Changing a minibinder against a Microbacterium cupin

The target is a cupin type-2 domain-containing protein from an unclassified Microbacterium.

Target sequence: MTTDSSRLIAAGTRDLEEQNPFREGRIAPAKAMDGPGFKLRHLAFDAGVVMREHSAPVPLLLHVASGRVLLRIDDAEHELLPGAVFYIAPKVPHEVEASEPSRLLLTLIG

Starting minibinder sequence: MKRSELKKIIKKVFKEHGLSEEAFRKFANRILIELDKGFIKKGGKEPTEKEVEQYTDVYVVLFVN

This is the structural model for those sequences.
């Protein structure tokens, strides 16, 4: 994907905000980077928006960069705050609800 | 909403992302399966056109592009 030995994707949440502004009443998805063996994606959820139950075909790491989300998975509910990291195996159904404007960074592996 | 109507909405979103008919054929059924999990099986409620567009838009950015 890239031949660079390193890349600054975002120095902090201000950069994330500039790169992928919230969209009213919806999720704003964006490509942050395609790298060797991984894809980094940025989902910006407006307040109250829900990504209804779904699954990914690859393992993923879910990072909360800002805001607050509820992750529903395996009949459990997790409140995730900025700095949270959550691992989800391939094909495991999950749902994400943003109680306030929230930014997730998803690392898709494979 | 009928499966053919869902497919039309999915196809529209694929075109908006500049994706080919071949890409649509490759991924459309997977998207339909995921919509079924999240909406129909979970409460019997059909997704709105806006919800189908949103899910497809996110799916494309996460898994297709």
């Amino acid at each position: 994907m890239t031949t660079d030995s390193s890349r600054l994707i975002a120095a902090g949440t201000r950069d994330l905000e500039e790169q992928n502004p919230f969209r009213e009443g919806r999720i704003a998805p964006a490509k942050a980077m395609d790298g060797p063996g991984f894809k980094l994606r940025h989902l910006a959820f407006d307040a109250g928006v829900v990504m209804r139950e779904h699954s990914a075909p690859v393992p993923l790491l879910l990072h909360v960069a800002s805001g607050r989300v509820l992750l529903r998975i395996d009949d459990a509910e997790h409140e995730l705050l900025p700095g949270a990291v959550f691992y989800i195996a391939p094909k495991v159904p999950h749902e994400v609800e943003a109680s306030e404007p929230s930014r997730l960074l998803l690392t898709l592996i494979g | 909403m009928k499966r053919s109507e869902l497919k039309k909405i999915i196809k529209k979103v694929f075109k908006e992302h500049g994706l080919s008919e071949e890409a649509f054929r490759k991924f459309a059924n997977r998207i339909l399966i995921e919509l079924d999990k999240g909406f129909i099986k979970k409460g019997g409620k059909e997704p709105t056109e806006k919800e189908v567009e949103q899910y497809t838009d996110v799916y494309v950015v996460l898994f297709v592009n």

All structures and shifts in binding described here are computed predictions, and none has been checked by experiment.

Trial 1. The binder changes Gly43Leu, Lys50Phe, Tyr55Trp and Asn65Leu are together predicted to strengthen binding. Positions 43 and 50 previously make no lasting contact. Now leucine on helix 2 rests against target Arg52, and phenylalanine on helix 3 against target Arg26. Trp55 still touches target Met51 and His54, and Leu65 keeps the backbone hydrogen bonds to target Lys39 and Arg41. Covering arginine side chains with nonpolar groups plausibly helps. This design becomes the parent, the best so far and the basis for further changes.

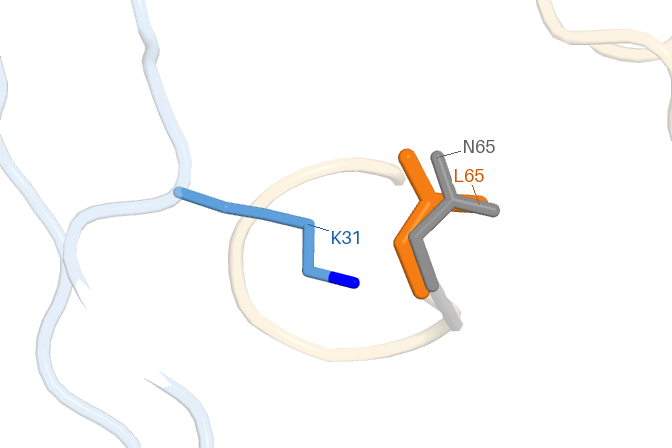
Asn65Leu near target Lys31, with the old side chain in gray, the new one in orange and the target in blue. Each close-up shows one of several predicted models, with close polar atoms joined by dashes; the text goes by what most predictions agree on, which may be fewer bonds.

Trial 2. Lys37Arg, Gly38Tyr, Phe50Trp and Val58Leu are expected to give a much weaker binder. Arg37 forms a salt bridge with target Glu53, and Tyr38 a hydrogen bond with target Glu95. However, Trp50 leaves target Arg26, Leu58 trades target Ile27 for His54, and binder Gln54 also loses Ile27. The new polar contacts apparently cannot repay the disturbance along helix 3, and the parent stays.

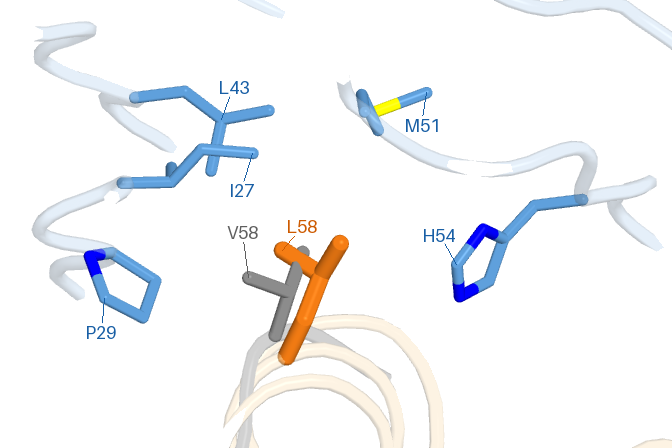
Val58Leu among target Ile27, Pro29, Leu43, Met51 and His54.

Trial 3. Phe39Trp, Gln54Met, Asp57Val and Leu62His are predicted to destabilize the complex severely. No reliable bound arrangement emerges, so only the old contacts offer clues. Valine cannot reproduce the salt bridge from Asp57 to target Arg26, and histidine is more polar than the leucine lying against target Leu43 and Leu106. The changes are dropped.

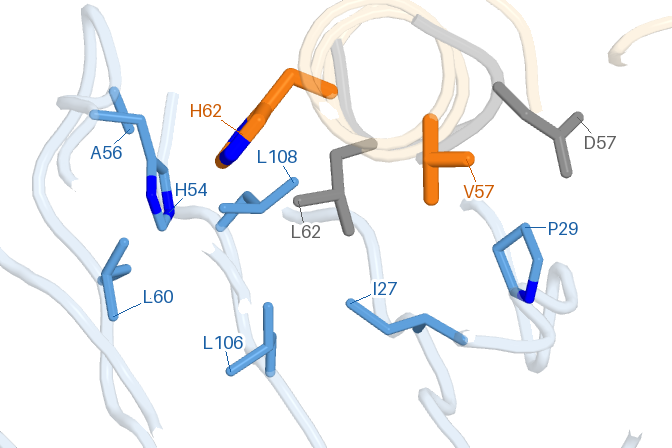
Leu62His and Asp57Val, with target Ile27, Pro29, Leu106 and Leu108.

Trial 4. With Phe50Ile, Val58Phe, Phe63Leu and Leu65Met, the design is expected to be a far weaker binder. Ile50 still touches target Arg26, but the binder shifts position. Phe58 loses target Ile27 and Pro29, while Leu63 gives up the nonpolar patch of target Ala56, Pro57 and Leu108. Met65 reaches Pro29 but loses the hydrogen bond to target Lys39. The parent is kept.

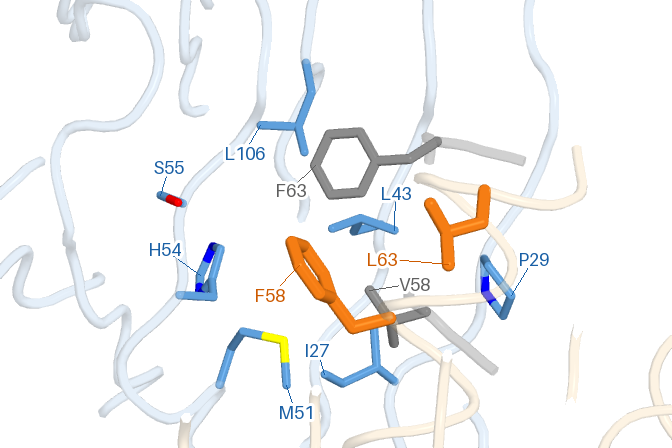
Val58Phe and Phe63Leu, with target Ile27, Pro29, Leu43, Met51 and His54.

Trial 5. Arg30Lys and Leu62Phe are predicted to weaken binding. Position 30 has no stable contact either way. Phe62 adds target Leu108 and a backbone hydrogen bond to target Arg41, while binder Leu65 loses its own bond to that arginine. The ring may displace the binder's tail, though the contacts do not clearly explain the result. Neither change is kept.

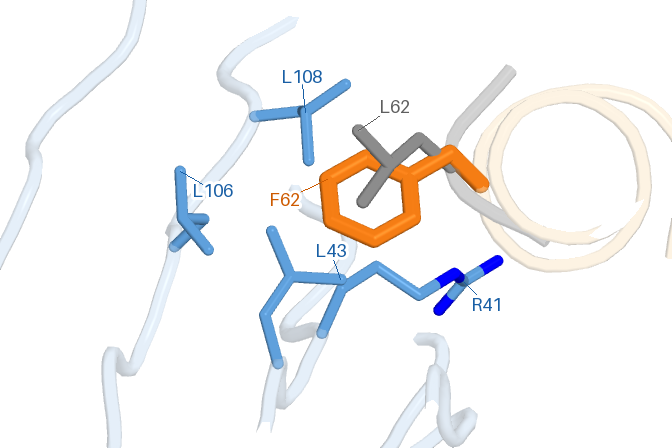
Leu62Phe beside target Arg41, Leu43, Leu106 and Leu108.

Trial 6. Val58Phe and Leu65Asp are predicted to destabilize the complex. Phe58 again loses target Ile27 and Pro29, and binder Leu62 comes away from target Leu43 and Leu106, suggesting that the ring is too bulky for this site. Asp65 pairs with target Lys39 but sits near the like charge of target Asp34. The parent stands.

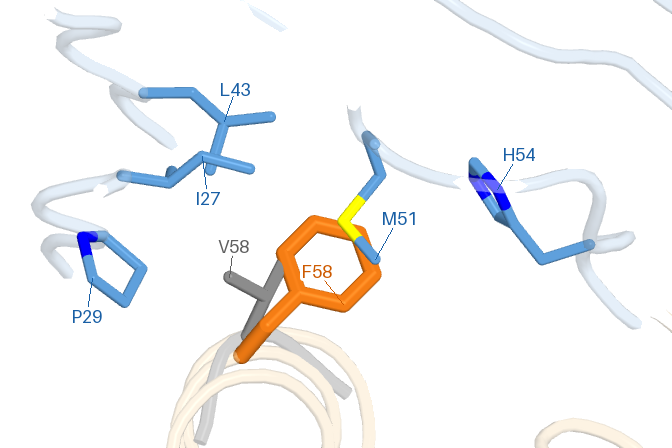
Val58Phe among target Ile27, Pro29, Leu43, Met51 and His54.

Trial 7. Val58Trp and Leu62Trp are expected to make a much weaker binder. The complex cannot be modelled with confidence. The parent's valine and leucine lie a helical turn apart and both touch target Leu43, so two large indole rings probably overfill the space. Both are discarded.

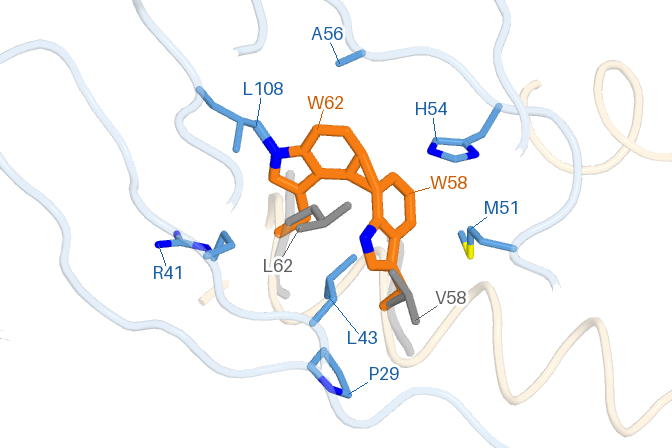
Leu62Trp and Val58Trp, with target Pro29, Arg41, Leu43, Met51 and Leu108.

Trial 8. Glu16Arg, Ile33Lys and Glu53Asp are predicted to stabilize the complex. None of the old residues holds a lasting contact. The shorter Asp53 now forms a salt bridge with target Arg26, and binder Trp55 gains hydrogen bonds to the backbone of target Arg52 and Glu53. These gains seem to outweigh placing Arg16 near the positive Arg26, while Lys33 stays clear of the target. All three changes enter the new parent.

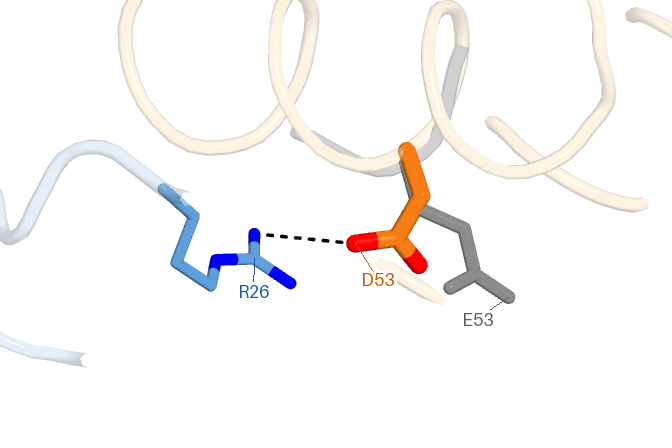
Glu53Asp beside target Arg26.

Trial 9. The combination of Phe50His, Val61Ile and Phe63Ile is predicted to weaken binding. His50 remains against target Arg26, and Ile61 extends to target Lys31. Ile63 retains target Ala56 and Pro57 but loses His54 and Leu108, so the branched side chain may be too short to span this patch. The parent is unchanged.

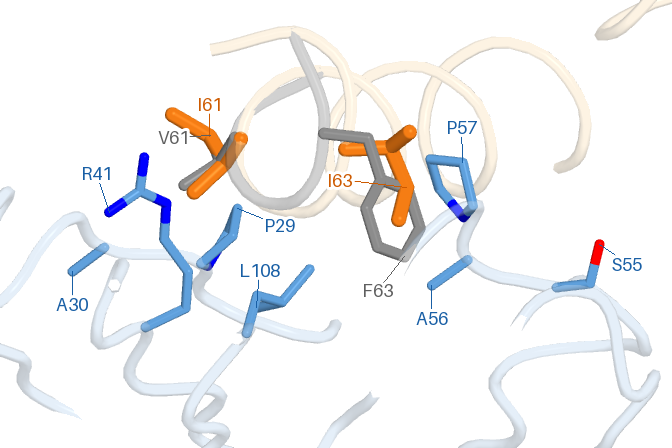
Phe63Ile and Val61Ile, with target Pro29, Ala30, Ala56, Pro57 and Leu108.

Trial 10. With Gly38Ala and Tyr59Phe, the design is expected to be a stronger binder. Glycine only grazes target Glu53, whereas alanine rests against it and is also generally better suited to a helix. Phe59 gives up a faint contact with target Ser55, and binder Glu34 loses its hydrogen bonds to that serine, which thus appear dispensable. This design becomes the parent.

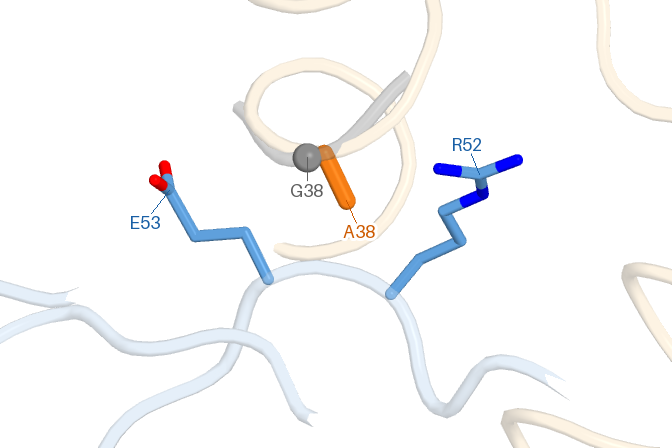
Gly38Ala beside target Arg52 and Glu53.

Trial 11. Ala38Arg, Phe50Tyr and Asp53Met are predicted to weaken binding sharply. Arg38 and Tyr50 gain hydrogen bonds to the target backbone at Glu53 and Gly25, respectively. But Met53 forfeits the salt bridge to target Arg26, and binder Trp55 separates from target Met51 and Arg52. Those losses probably dominate, and the parent remains.

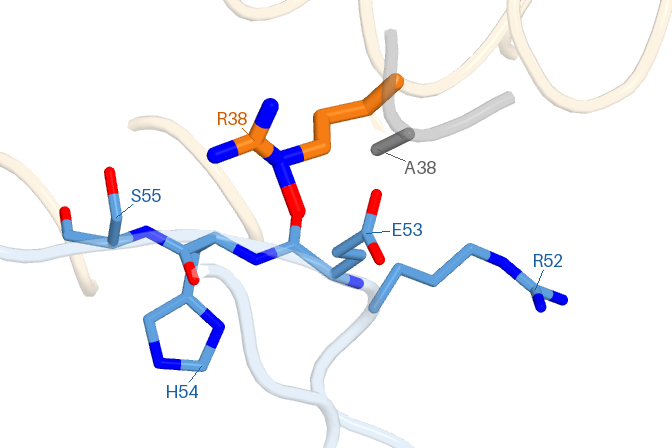
Ala38Arg near target Arg52, Glu53, His54 and Ser55.

Trial 12. Phe50Leu and Phe63Pro are predicted to destabilize the complex greatly. Leu50 only brushes target Arg26, and Pro63 abandons the patch around target Pro57 and Leu108. Proline also tends to break helices, which may explain why nearby binder Leu65 loses target Lys31 and Lys39. Neither change is carried forward.

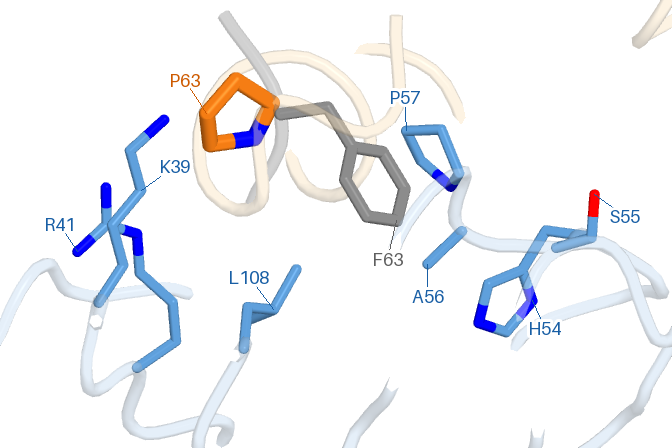
Phe63Pro, with target Lys39, Arg41, His54, Ala56, Pro57 and Leu108.

Trial 13. Ala38Tyr, Phe39Glu, Gln54Tyr and Asp57Leu are expected to yield a far weaker binder. No dependable binding arrangement is found. Leucine cannot replace the salt bridges from Asp57 to target Arg23 and Arg26, and tyrosine lacks the amide of Gln54, a residue that hydrogen-bonds to target Ile27. The blame cannot be assigned to one change, and the parent is retained.

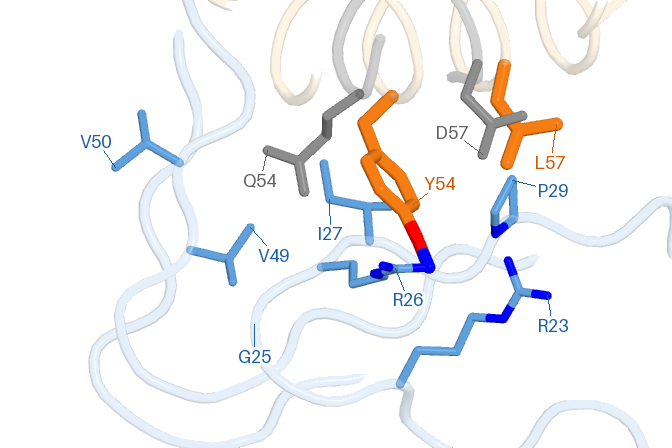
Gln54Tyr and Asp57Leu, with target Arg23, Arg26, Ile27 and Pro29.

Trial 14. Phe50Ala and Phe63His are predicted to weaken binding. Ala50 no longer reaches target Arg26, and His63 keeps only target Ala56 from its former patch. Both changes remove nonpolar surface, a likely cause of the decline, so both phenylalanines stay.

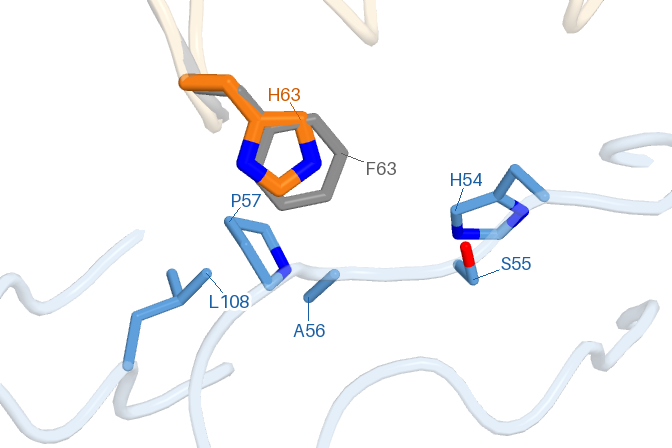
Phe63His near target His54, Ala56, Pro57 and Leu108.

Trial 15. Lys42Leu, Leu43Lys, Leu62Tyr and Leu65Ile are predicted to destabilize the complex substantially. Leu42 touches target Arg52 but loses the salt bridge to target Glu53, and Lys43 leaves Arg52, possibly repelled by its charge. Tyr62 contacts more of the target, yet Ile65 exchanges backbone bonds with target Lys39 and Arg41 for one with Lys31, echoing the disturbed tail seen with Phe62. The set is rejected.

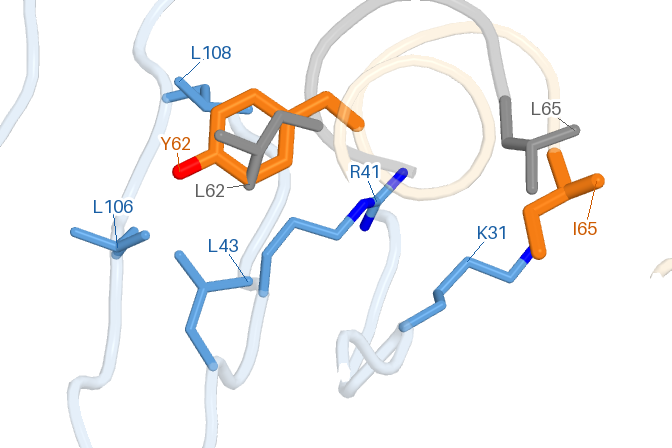
Leu62Tyr and Leu65Ile, with target Lys31, Arg41, Leu43, Leu106 and Leu108.

Trial 16. The design carrying Lys42Glu, Phe50Trp, Asp57Asn and Leu62Ile is expected to be a much weaker binder. Reversing the charge at 42 removes the salt bridge to target Glu53, and neutral Asn57 loses those to target Arg23 and Arg26. Trp50 stays on Arg26, while Ile62 swaps target Leu106 for Leu43 and Leu108. Lost charge pairing is the likeliest explanation, and the parent holds.

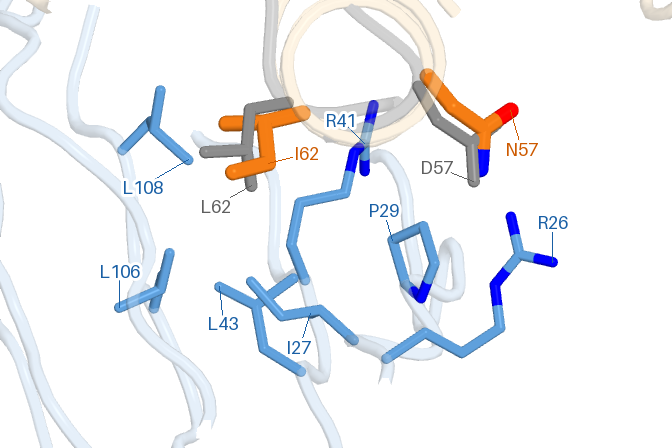
Leu62Ile and Asp57Asn, with target Arg26, Pro29, Arg41, Leu43, Leu106 and Leu108.

Trial 17. Ala38Leu, Phe39Trp and Gln54Asp are predicted to weaken binding greatly. Asp54 keeps the hydrogen bond to target Ile27 and adds a salt bridge to target Arg26. However, Leu38 moves from target Glu53 to Arg52, while binder Trp39, Leu43 and Trp55 largely or wholly lose that arginine. Extra bulk on helix 2 may crowd them out. These changes are not adopted.

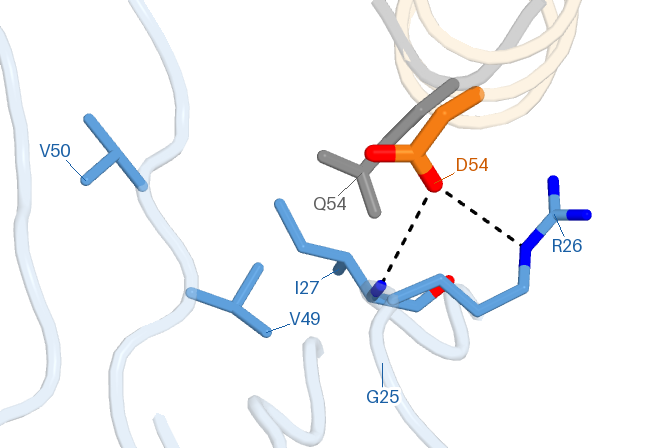
Gln54Asp near target Gly25, Arg26, Ile27, Val49 and Val50.

The best design overall comes from trial 10 and carries the changes of trials 1, 8 and 10. It is expected to be a much stronger binder than the starting design, and its interface is modelled with confidence.

Final sequence: MKRSELKKIIKKVFKRHGLSEEAFRKFANRILKELDKAFIKKLGKEPTEFEVDQWTDVFVVLFVL

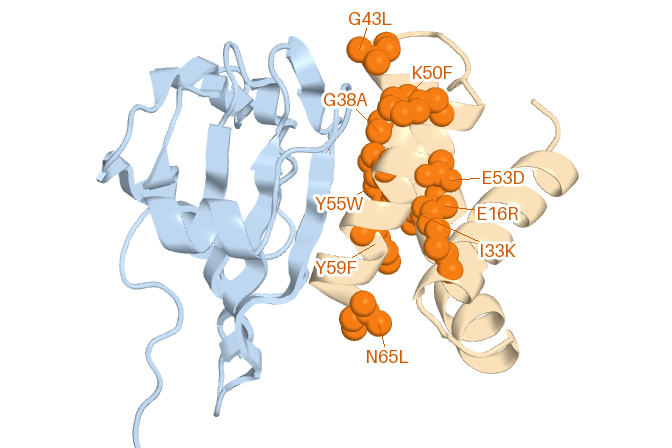
The final complex, with the target in pale blue, the binder in pale orange and side chains that differ from the start as orange spheres.

Because every trial combines changes, preferences at single positions are inferences. The predictions favor a closely fitted nonpolar face on binder helix 3: compact Val58 against target Ile27, Pro29, Leu43 and Met51, Leu62 against target Arg41 and Leu106, and aromatic Phe63 across target His54, Ala56, Pro57 and Leu108. Trp55 suits target Met51 through His54, while binder Val61 and Leu65 supply backbone hydrogen bonds to the target strand bearing Arg41.

Around this core, the predictions favor acidic Asp53 and Asp57 facing the target loop with Arg23 and Arg26, Phe50 covering Arg26, and Gln54 bonding to the backbone of target Ile27. On helix 2 they favor small Ala38 and positive Lys42 at target Glu53, with nonpolar Phe39 and Leu43 against target Arg52. They argue against enlarging binder positions 38 or 58, replacing Leu62 or either phenylalanine at 50 and 63, and removing the charges at 42, 53 or 57, even when a new contact appears in exchange.